# Questions for a Binder of Glycine Cleavage System Protein H

The target is glycine cleavage system protein H from Lentisphaerota. Every structure here, and the direction of every change in binding, comes from computation and has not been confirmed by measurement.

Target sequence: MQIPKNLLYTIEHAWARKNGNTVVIGITDNLQEMLESIEEVELPHKGDELFIGDNCVSIQHPGGFYDLPAPLTGRVTRVNPAIRTSPELVQTSPYKEGWLFEMEFDDSDELEMLLDQATYIEEAEREL
Starting binder, the first incumbent: HSRRERRRERRRILAKQAYYEYFVIMVLFRVARREIARRGRLSEEVRRELEESAEELDRLVEELAEVDEPSRRGRRGVYKIVIASVRAFLRDN

Folding the sequences together gives this model.
């Protein structure tokens, strides 16, 4: 699976797509593959306040739960309504239809701490 | 600023600082593992950086405990595990 060049990443395998004052958040193909089968996804709610590093999404898989840390501080503006009924979208279309939620961010300096594609590839391959 | 607003602002600052130290530690672990694989030992520079980041994260975890709500989905437990892992790693290398 190719890792998109125009996204930002965390070492916990989240991706972020910046759209003006908001970002769309999802998980990378690497993470969905590591989890093998995604059974259920618990999303945040619109209006939730997130602080960077807080667990914001919980993904149920055969090994238990994976808690995704918030990549940025801010407020959730919308969630993907399809995920509750079709959690497999996170696996079949992780970078498009499988997006998880959108948030406004409070501190643009936090964007600078996210990884570009090249750095994420380097970090993800080395964890093997 | 109200008390609630000051607590939220402090929580935000601490969360950012803690996540930064955690990120630095994770990168330093990768650097350290490469050094040991290539040279058979850990450099004093990387050792010092790991020690300093773990100490700072430990301080931040304590400060976060003062401002976190009991029901929040925070990462203080994860940070404590990471701190313990750094200390064990440095003891063994």
């Amino acid at each position: 699976m190719q890792i998109p060049k125009n996204l930002l990443y965390t070492i916990e395998h989240a991706w972020a797509r910046k759209n003006g004052n908001t970002v769309v958040i999802g998980i990378t193909d690497n993470l969905q593959e590591m989890l093998e089968s995604i059974e259920e996804v618990e999303l945040p709610h619109k209006g939730d306040e997130l602080f960077i590093g807080d667990n914001c999404v919980s993904i149920q898989h055969p090994g238990g739960f994976y808690d995704l840390p918030a990549p940025l501080t801010g407020r959730v503006t919308r969630v993907n309504p399809a995920i509750r009924t079709s959690p497999e979208l996170v696996q079949t279309s992780p970078y498009k239809e499988g997006w998880l939620f959108e948030m406004e961010f409070d501190d643009s300096d936090e964007l600078e701490m996210l990884l570009d594609q090249a750095t994420y590839i380097e970090e993800a391959e080395r964890e093997l | 600023h109200s008390r609630r607003e000051r607590r939220r602002e402090r929580r935000r600052i601490l969360a950012k600082q803690a996540y930064y130290e955690y990120f630095v530690i994770m990168v330093l672990f990768r650097v350290a593992r490469r050094e040991i694989a290539r040279r058979g030992r850990l450099s004093e520079e990387v050792r010092r950086e790991l020690e300093e980041s773990a100490e700072e994260l430990d301080r931040l975890v304590e400060e976060l405990a003062e401002v976190d709500e009991p029901s929040r989905r925070g990462r203080r437990g994860v940070y404590k595990i990471v701190i313990a892992s750094v200390r064990a790693f440095l003891r063994d290398n």

## 1. Y22→L and Y79→Q

Problem: On the binder's helix 1, Y22 rests against the target's I11 and E12 and hydrogen-bonds to E12. Y79, on helix 3, only grazes the target's G53. After Y22→L and Y79→Q, how well does this binder bind?

Solution: Probably less well than before, so the incumbent stays. The model finds no trustworthy placement for this design. Leucine cannot replace tyrosine's hydrogen bond to E12, which may contribute, but the edits are not separated.

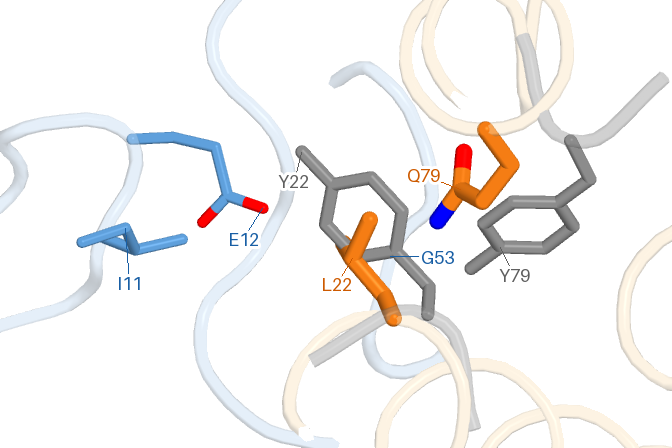
Y22→L and Y79→Q near the target's I11, E12 and G53, with old side chains gray, new ones orange and target residues blue. Here and below, any dashes link polar atoms that lie close in one sampled model; the description keeps to bonds found in a majority of the models.

## 2. R11→K and F23→M

Problem: Both sites are on helix 1. R11 lies on the target's F51 and forms a salt bridge with D54; F23 packs against I11 and L115. Would you expect R11→K and F23→M to help this binder engage the target?

Solution: Yes, the pair is predicted to help, and it becomes the incumbent. K11 keeps F51 but not the D54 salt bridge, and M23 keeps only I11. Elsewhere, the binder's R73 gains a salt bridge with D48 and packing on L50 and D54, while R72 loses its hydrogen bond to E49's backbone. The new R73 contacts may outweigh the losses; the contacts don't settle it.

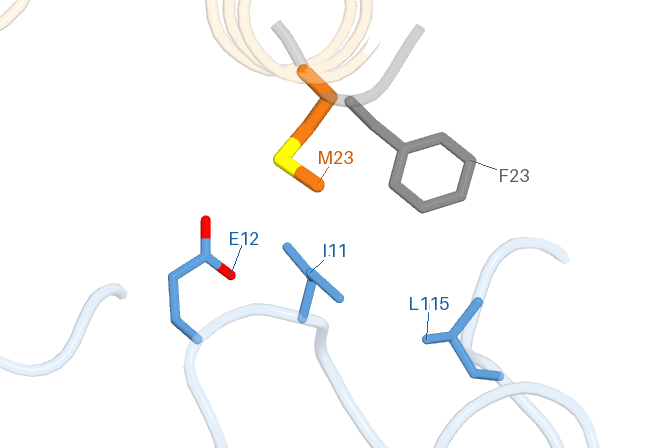
F23→M beside the target's I11, E12 and L115.

## 3. R12→K, A15→S and G74→T

Problem: On helix 1, R12 packs on the target's F51 and T73 and pairs with D107, while A15 sits against F51. G74, in a binder loop, just reaches N55. Characterise the effect of R12→K, A15→S and G74→T on binding to the target.

Solution: Favourable, by a large predicted margin; all three edits are carried forward. K12 keeps its packing and pairs with D106 instead of D107. S15 and T74 make only light contact. K11 now pairs with D54, K16 with D109, and R75's backbone hydrogen-bonds to D54. In exchange, R8 loses D106, M23 loses I11 and R73 loses D48. Lysines facing acidic residues plausibly help, though no single edit earns the credit.

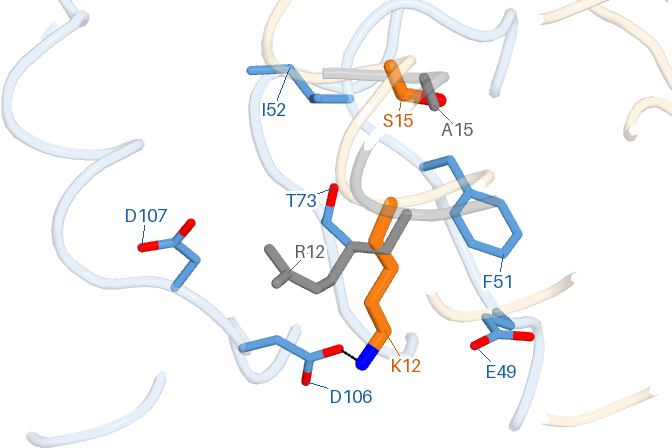
R12→K and A15→S near the target's F51, T73, D106 and D107.

## 4. Y19→H

Problem: Y19, on helix 1, packs on the target's E12, I52 and G53 and hydrogen-bonds to E12. How would you describe the impact of Y19→H on binding?

Solution: Strongly negative, most likely, and the incumbent stands. H19 packs on I52 and M113 but no longer meets E12. Nearby, Y22 loses its own hydrogen bond to E12 and Y20 its packing on M113. Losing these polar links to E12 is a likely cause.

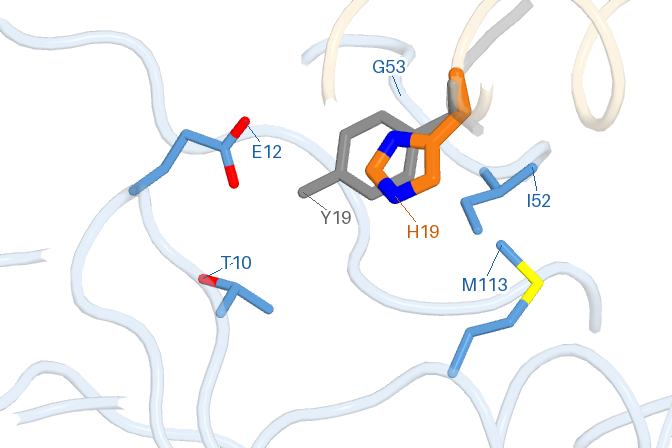
Y19→H near the target's E12, I52, G53 and M113.

## 5. K12→F and V27→P

Problem: K12 packs on the target's F51 and T73 and pairs with D106. V27, also on helix 1, has no steady target contact. If we make K12→F and V27→P, do we lose affinity?

Solution: Yes, predicted affinity falls steeply, and the incumbent is kept. No reliable pose emerges. Phenylalanine gives up the charge that suits D106, and proline tends to disrupt a helix; either could be responsible, and this design cannot tell them apart.

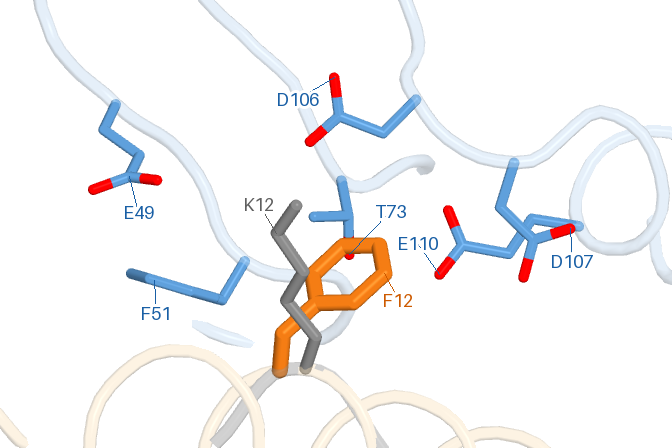
K12→F near the target's F51, T73 and D106, with the variant laid onto the earlier design's pose.

## 6. R30→A

Problem: Further along helix 1, R30 packs on the target's E123 and E127 and forms a salt bridge with E123. Rate R30→A as positive, negative, or null for affinity.

Solution: Null, most likely; the edit is not adopted. A30 gives up both glutamates and rests against the target's R126 instead. The salt bridge may therefore add little here, perhaps because it sits in a replaceable part of the interface.

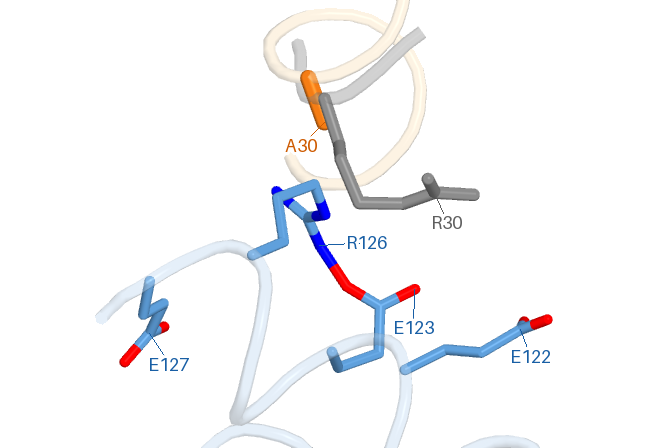
R30→A near the target's E123, R126 and E127.

## 7. K11→L and K16→F

Problem: K11 packs on the target's F51 and pairs with D54. K16 pairs with D107 and D109 and packs on E110 and M113. After K11→L and K16→F, how well does this binder bind?

Solution: Probably far less well than before, so the incumbent remains. L11 still covers F51, and F16 packs on I52, E110 and M113. Y19 gains M113, M23 gains I11 and R72 gains F51, but K12 loses D106 and R75 loses both its links, to E12 and D54. Greasy contact seems a poor substitute for positive charge beside these acids, though the two edits are not separated.

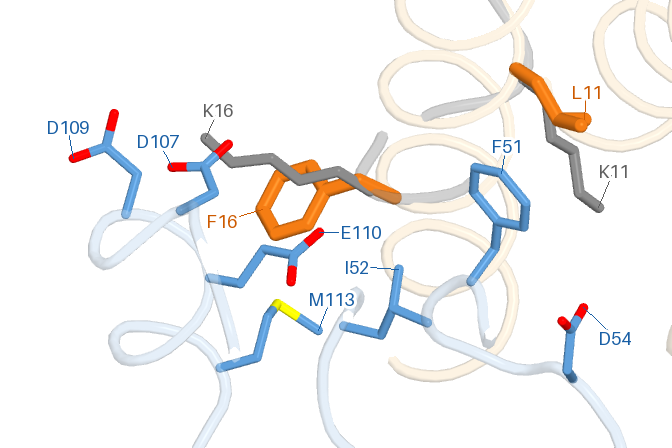
K11→L and K16→F near the target's D54, D107, D109 and M113.

## 8. Y19→F and R34→Y

Problem: Y19 holds E12 by packing and a hydrogen bond, and also covers I52 and G53. R34, on the same helix, has no steady target contact. Would you expect Y19→F and R34→Y to help this binder engage the target?

Solution: No, they should hinder engagement badly, and neither is kept. F19 still packs on I52 and G53 but loses E12; Y34 finds no steady partner, and R30 gains R126. Since phenylalanine differs from tyrosine only by lacking the hydroxyl, the lost hydrogen bond is a reasonable suspect.

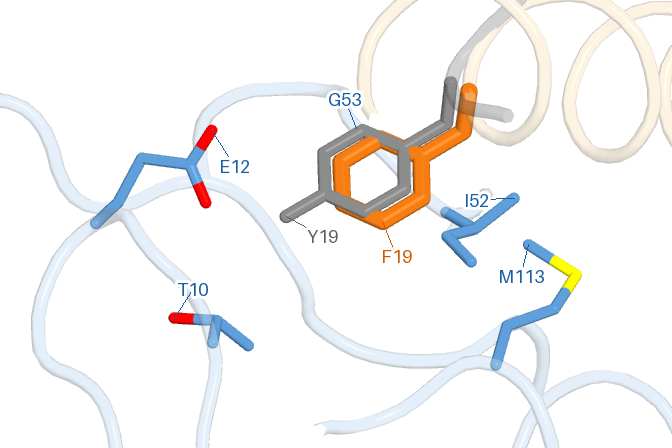
Y19→F near the target's E12, I52 and G53.

## 9. R8→K, R72→L and R75→K

Problem: R8, on helix 1, pairs with the target's E49 and sits near the binder's own R75, a like charge. In the loop, R72 has no steady contact, while R75 pairs with E12, packs on G53, D54 and P69, and hydrogen-bonds to D54 through its backbone. Characterise the effect of R8→K, R72→L and R75→K on binding to the target.

Solution: Unfavourable: binding is predicted to suffer greatly, and the incumbent holds. K8 keeps the E49 salt bridge and K75 the one with E12, but K75 packs only on G53. L72 just brushes N55, and Y20 loses M113. The shrunken loop contact may matter, though three edits share the result.

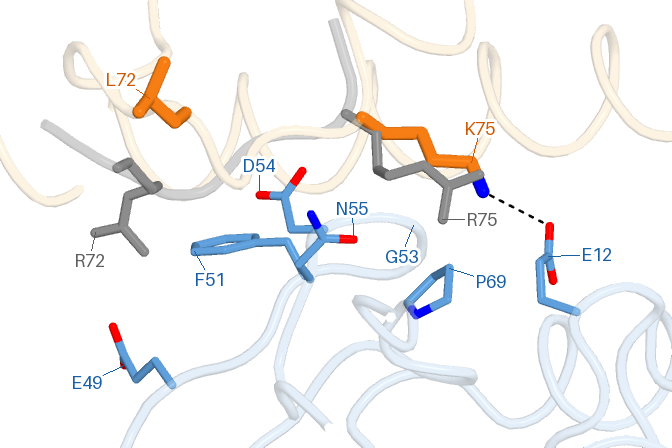
R8→K's companions R72→L and R75→K near the target's E12, G53, D54 and P69.

## 10. K11→R and Y19→R

Problem: K11 covers the target's F51 and pairs with D54; Y19 packs on E12, I52 and G53 and hydrogen-bonds to E12. How would you describe the impact of K11→R and Y19→R on binding?

Solution: Strongly negative, most likely, so nothing changes in the incumbent. There is no dependable pose to read contacts from. K11→R preserves charge, whereas Y19→R removes an aromatic ring, which makes the second the likelier problem. The pair alone cannot prove it.

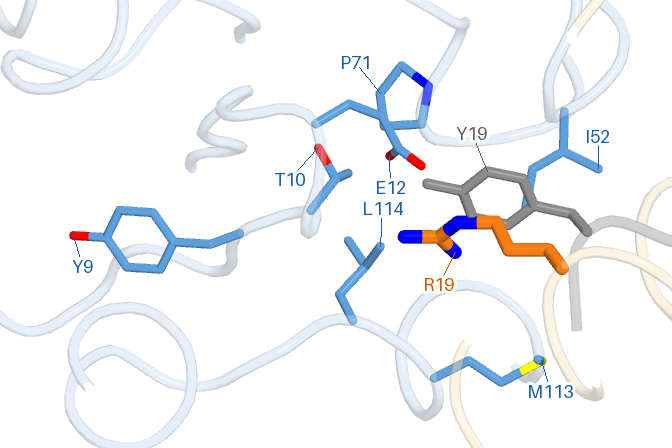
Y19→R near the target's E12, I52 and M113.

## 11. K11→E, K16→L and R30→F

Problem: All three helix 1 residues face acids: K11 pairs with the target's D54, K16 with D107 and D109, and R30 with E123. If we make K11→E, K16→L and R30→F, do we lose affinity?

Solution: Yes, predicted affinity drops sharply, and the incumbent survives. The model cannot place this design with confidence. Every edit removes positive charge, and E11 would bring a negative one towards D54, so repulsion is a plausible contributor.

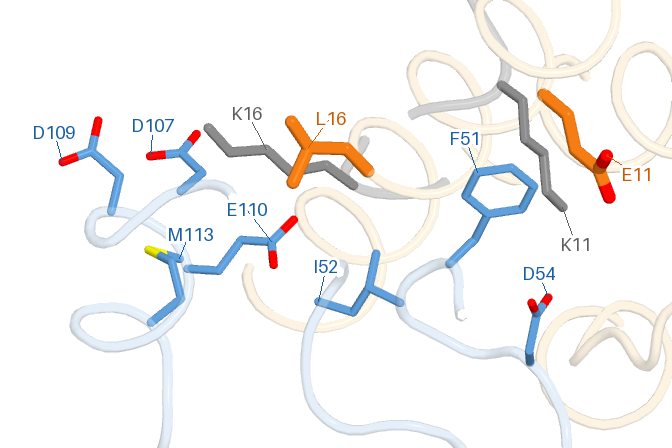
K11→E and K16→L near the target's D54, D107 and D109.

## 12. K16→F and Y79→L

Problem: K16 pairs with the target's D107 and D109 and packs on E110 and M113. Y79, on helix 3, lightly touches G53. Rate K16→F and Y79→L as positive, negative, or null for affinity.

Solution: Strongly negative, most likely; the incumbent stays. Again no credible pose appears. K16 has far more to lose than Y79, and phenylalanine cannot pair with the aspartates, so K16→F is the stronger suspect, not a proven one.

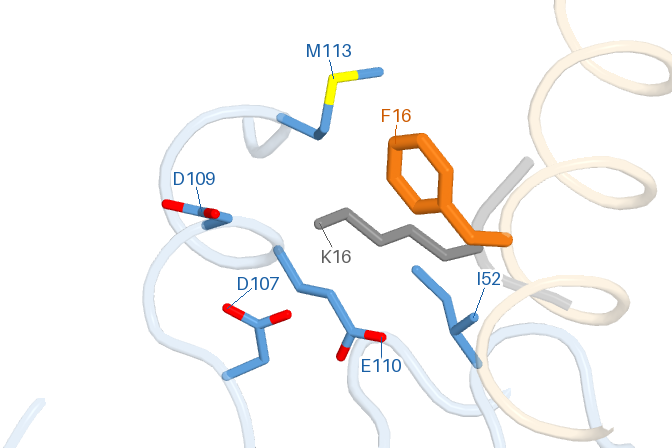
K16→F near the target's D107, D109, E110 and M113.

## 13. S15→A, R30→L and R73→S

Problem: S15 lightly touches the target's F51 and I52. R30 packs on E123 and E127 and pairs with E123. R73, in the loop, packs on N55 and shares a backbone-to-backbone hydrogen bond with it. After S15→A, R30→L and R73→S, how well does this binder bind?

Solution: Probably much less well than before, and the incumbent is retained. A15 touches what S15 did, L30 only skims E123, and S73 still hydrogen-bonds to N55 but no longer packs on it. M23 gains I11. Serine's smaller size may cost useful loop contact, but the edits are not separated.

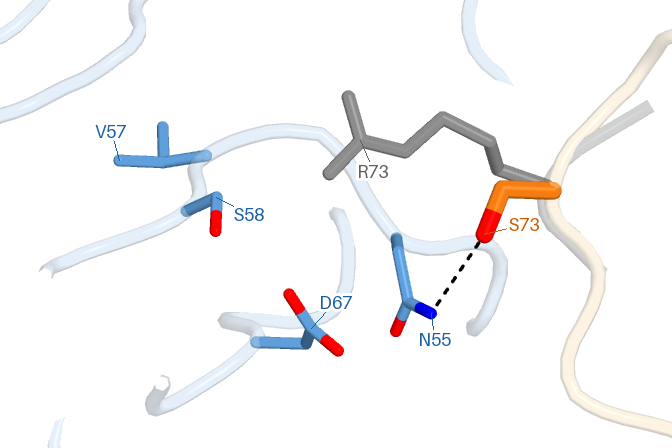
R73→S near the target's N55 and D67.

## 14. R8→V, Y19→F and Y20→E

Problem: On helix 1, R8 pairs with the target's E49, Y19 packs on E12, I52 and G53 with a hydrogen bond to E12, and Y20 packs on M113. Would you expect R8→V, Y19→F and Y20→E to help this binder engage the target?

Solution: No, a large loss of engagement is predicted, and the incumbent stands. V8 turns to F51, F19 packs on I52 and M113, and E20 still reaches M113. K12 picks up a salt bridge with E49. The lost polar contacts with E12 and R8's lost charge may both contribute.

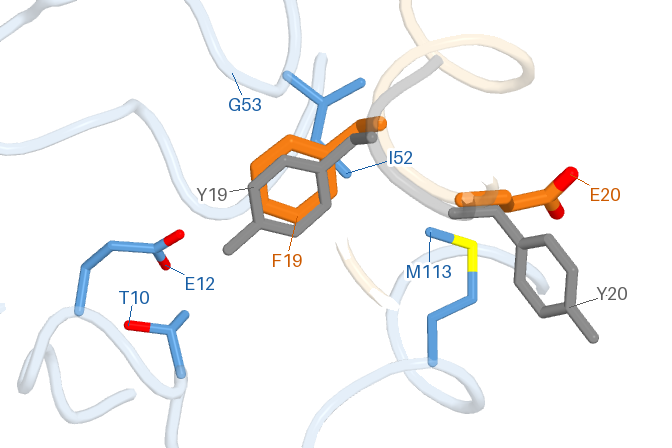
Y19→F and Y20→E near the target's E12, I52 and M113.

## 15. Y19→R

Problem: Here Y19, with its packing on the target's E12, I52 and G53 and its hydrogen bond to E12, is edited alone. Characterise the effect of Y19→R on binding to the target.

Solution: Unfavourable: binding is predicted to suffer greatly, and the incumbent is unchanged. No firm pose results. This edit is enough by itself to account for a large loss like the one in design 10, leaving K11→R unjudged. Arginine's charge could suit E12, but it lacks tyrosine's aromatic ring, which probably matters beside I52.

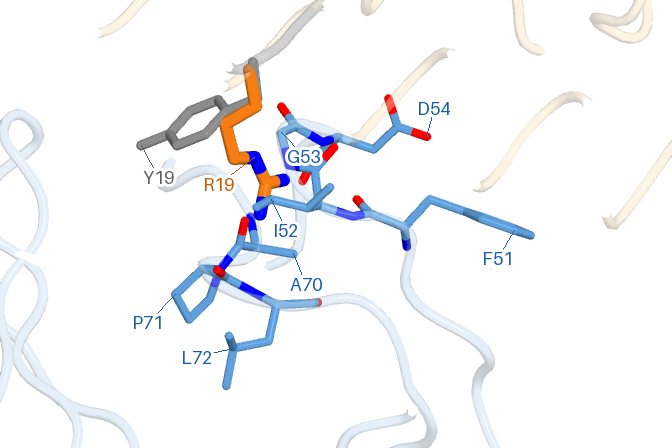
Y19→R near the target's I52 and G53, with the variant laid onto the earlier design's pose.

## 16. R72→Q

Problem: R72, in the binder's loop, has no steady contact with the target. How would you describe the impact of R72→Q on binding?

Solution: Positive, most likely, and Q72 joins the incumbent. It packs on the target's F51. R75 gains packing on N55 but loses its backbone hydrogen bond to D54. A shorter, uncharged side chain may simply settle more easily against F51.

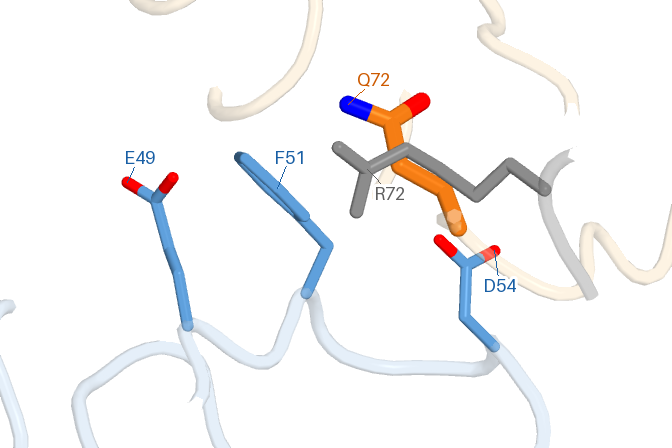
R72→Q near the target's E49, F51 and D54.

## 17. R8→K and R76→N

Problem: R8 pairs with the target's E49; R76, on helix 3, has no steady target contact. If we make R8→K and R76→N, do we lose affinity?

Solution: Yes, a large loss of affinity is predicted, and the incumbent is kept. No convincing pose is found. Lysine retains the positive charge, so charge alone doesn't explain the loss, and R76→N may share the blame.

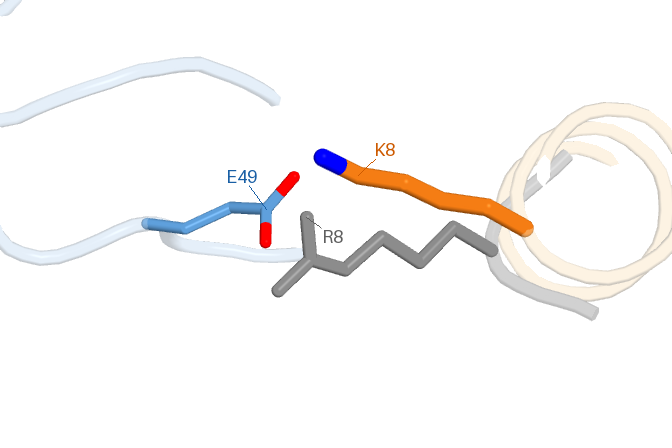
R8→K near the target's E49, with the variant laid onto the earlier design's pose.

## What this target wants from a binder

The best design is the incumbent left by design 16. It carries R11→K, R12→K, A15→S, F23→M, R72→Q and G74→T, and is predicted to bind far better than the start.

Final design: HSRRERRRERKKILSKQAYYEYMVIMVLFRVARREIARRGRLSEEVRRELEESAEELDRLVEELAEVDEPSQRTRRGVYKIVIASVRAFLRDN

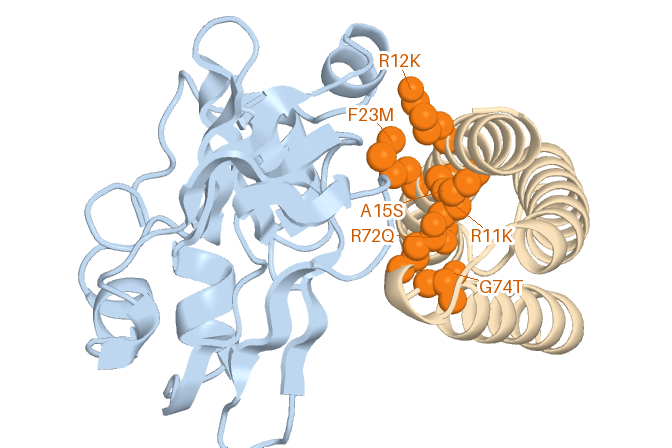
The whole final complex, with the target pale blue, the binder pale orange and the side chains that differ from the start shown as orange spheres.

The predictions favor a helix 1 that meets the target with both charge and aromatic rings. The clearest lesson is position 19: keep tyrosine, which packs on I52 and G53 and hydrogen-bonds to E12. Histidine and arginine each fail alone, and phenylalanine fails in company.

At 11, 12 and 16, lysine suits the acidic D54, D106, D107 and D109. Avoid hydrophobic or acidic replacements there, though these were only tried alongside other edits. Keep R8 opposite E49 and Y22 beside I11 and E12, with the same caution.

In the loop, glutamine at 72 is favored on its own, against F51. R73 and R75 are best left alone, since designs that alter them do poorly, again in company. R30 looks replaceable by alanine, though bulkier hydrophobic substitutes appear only in failing combinations.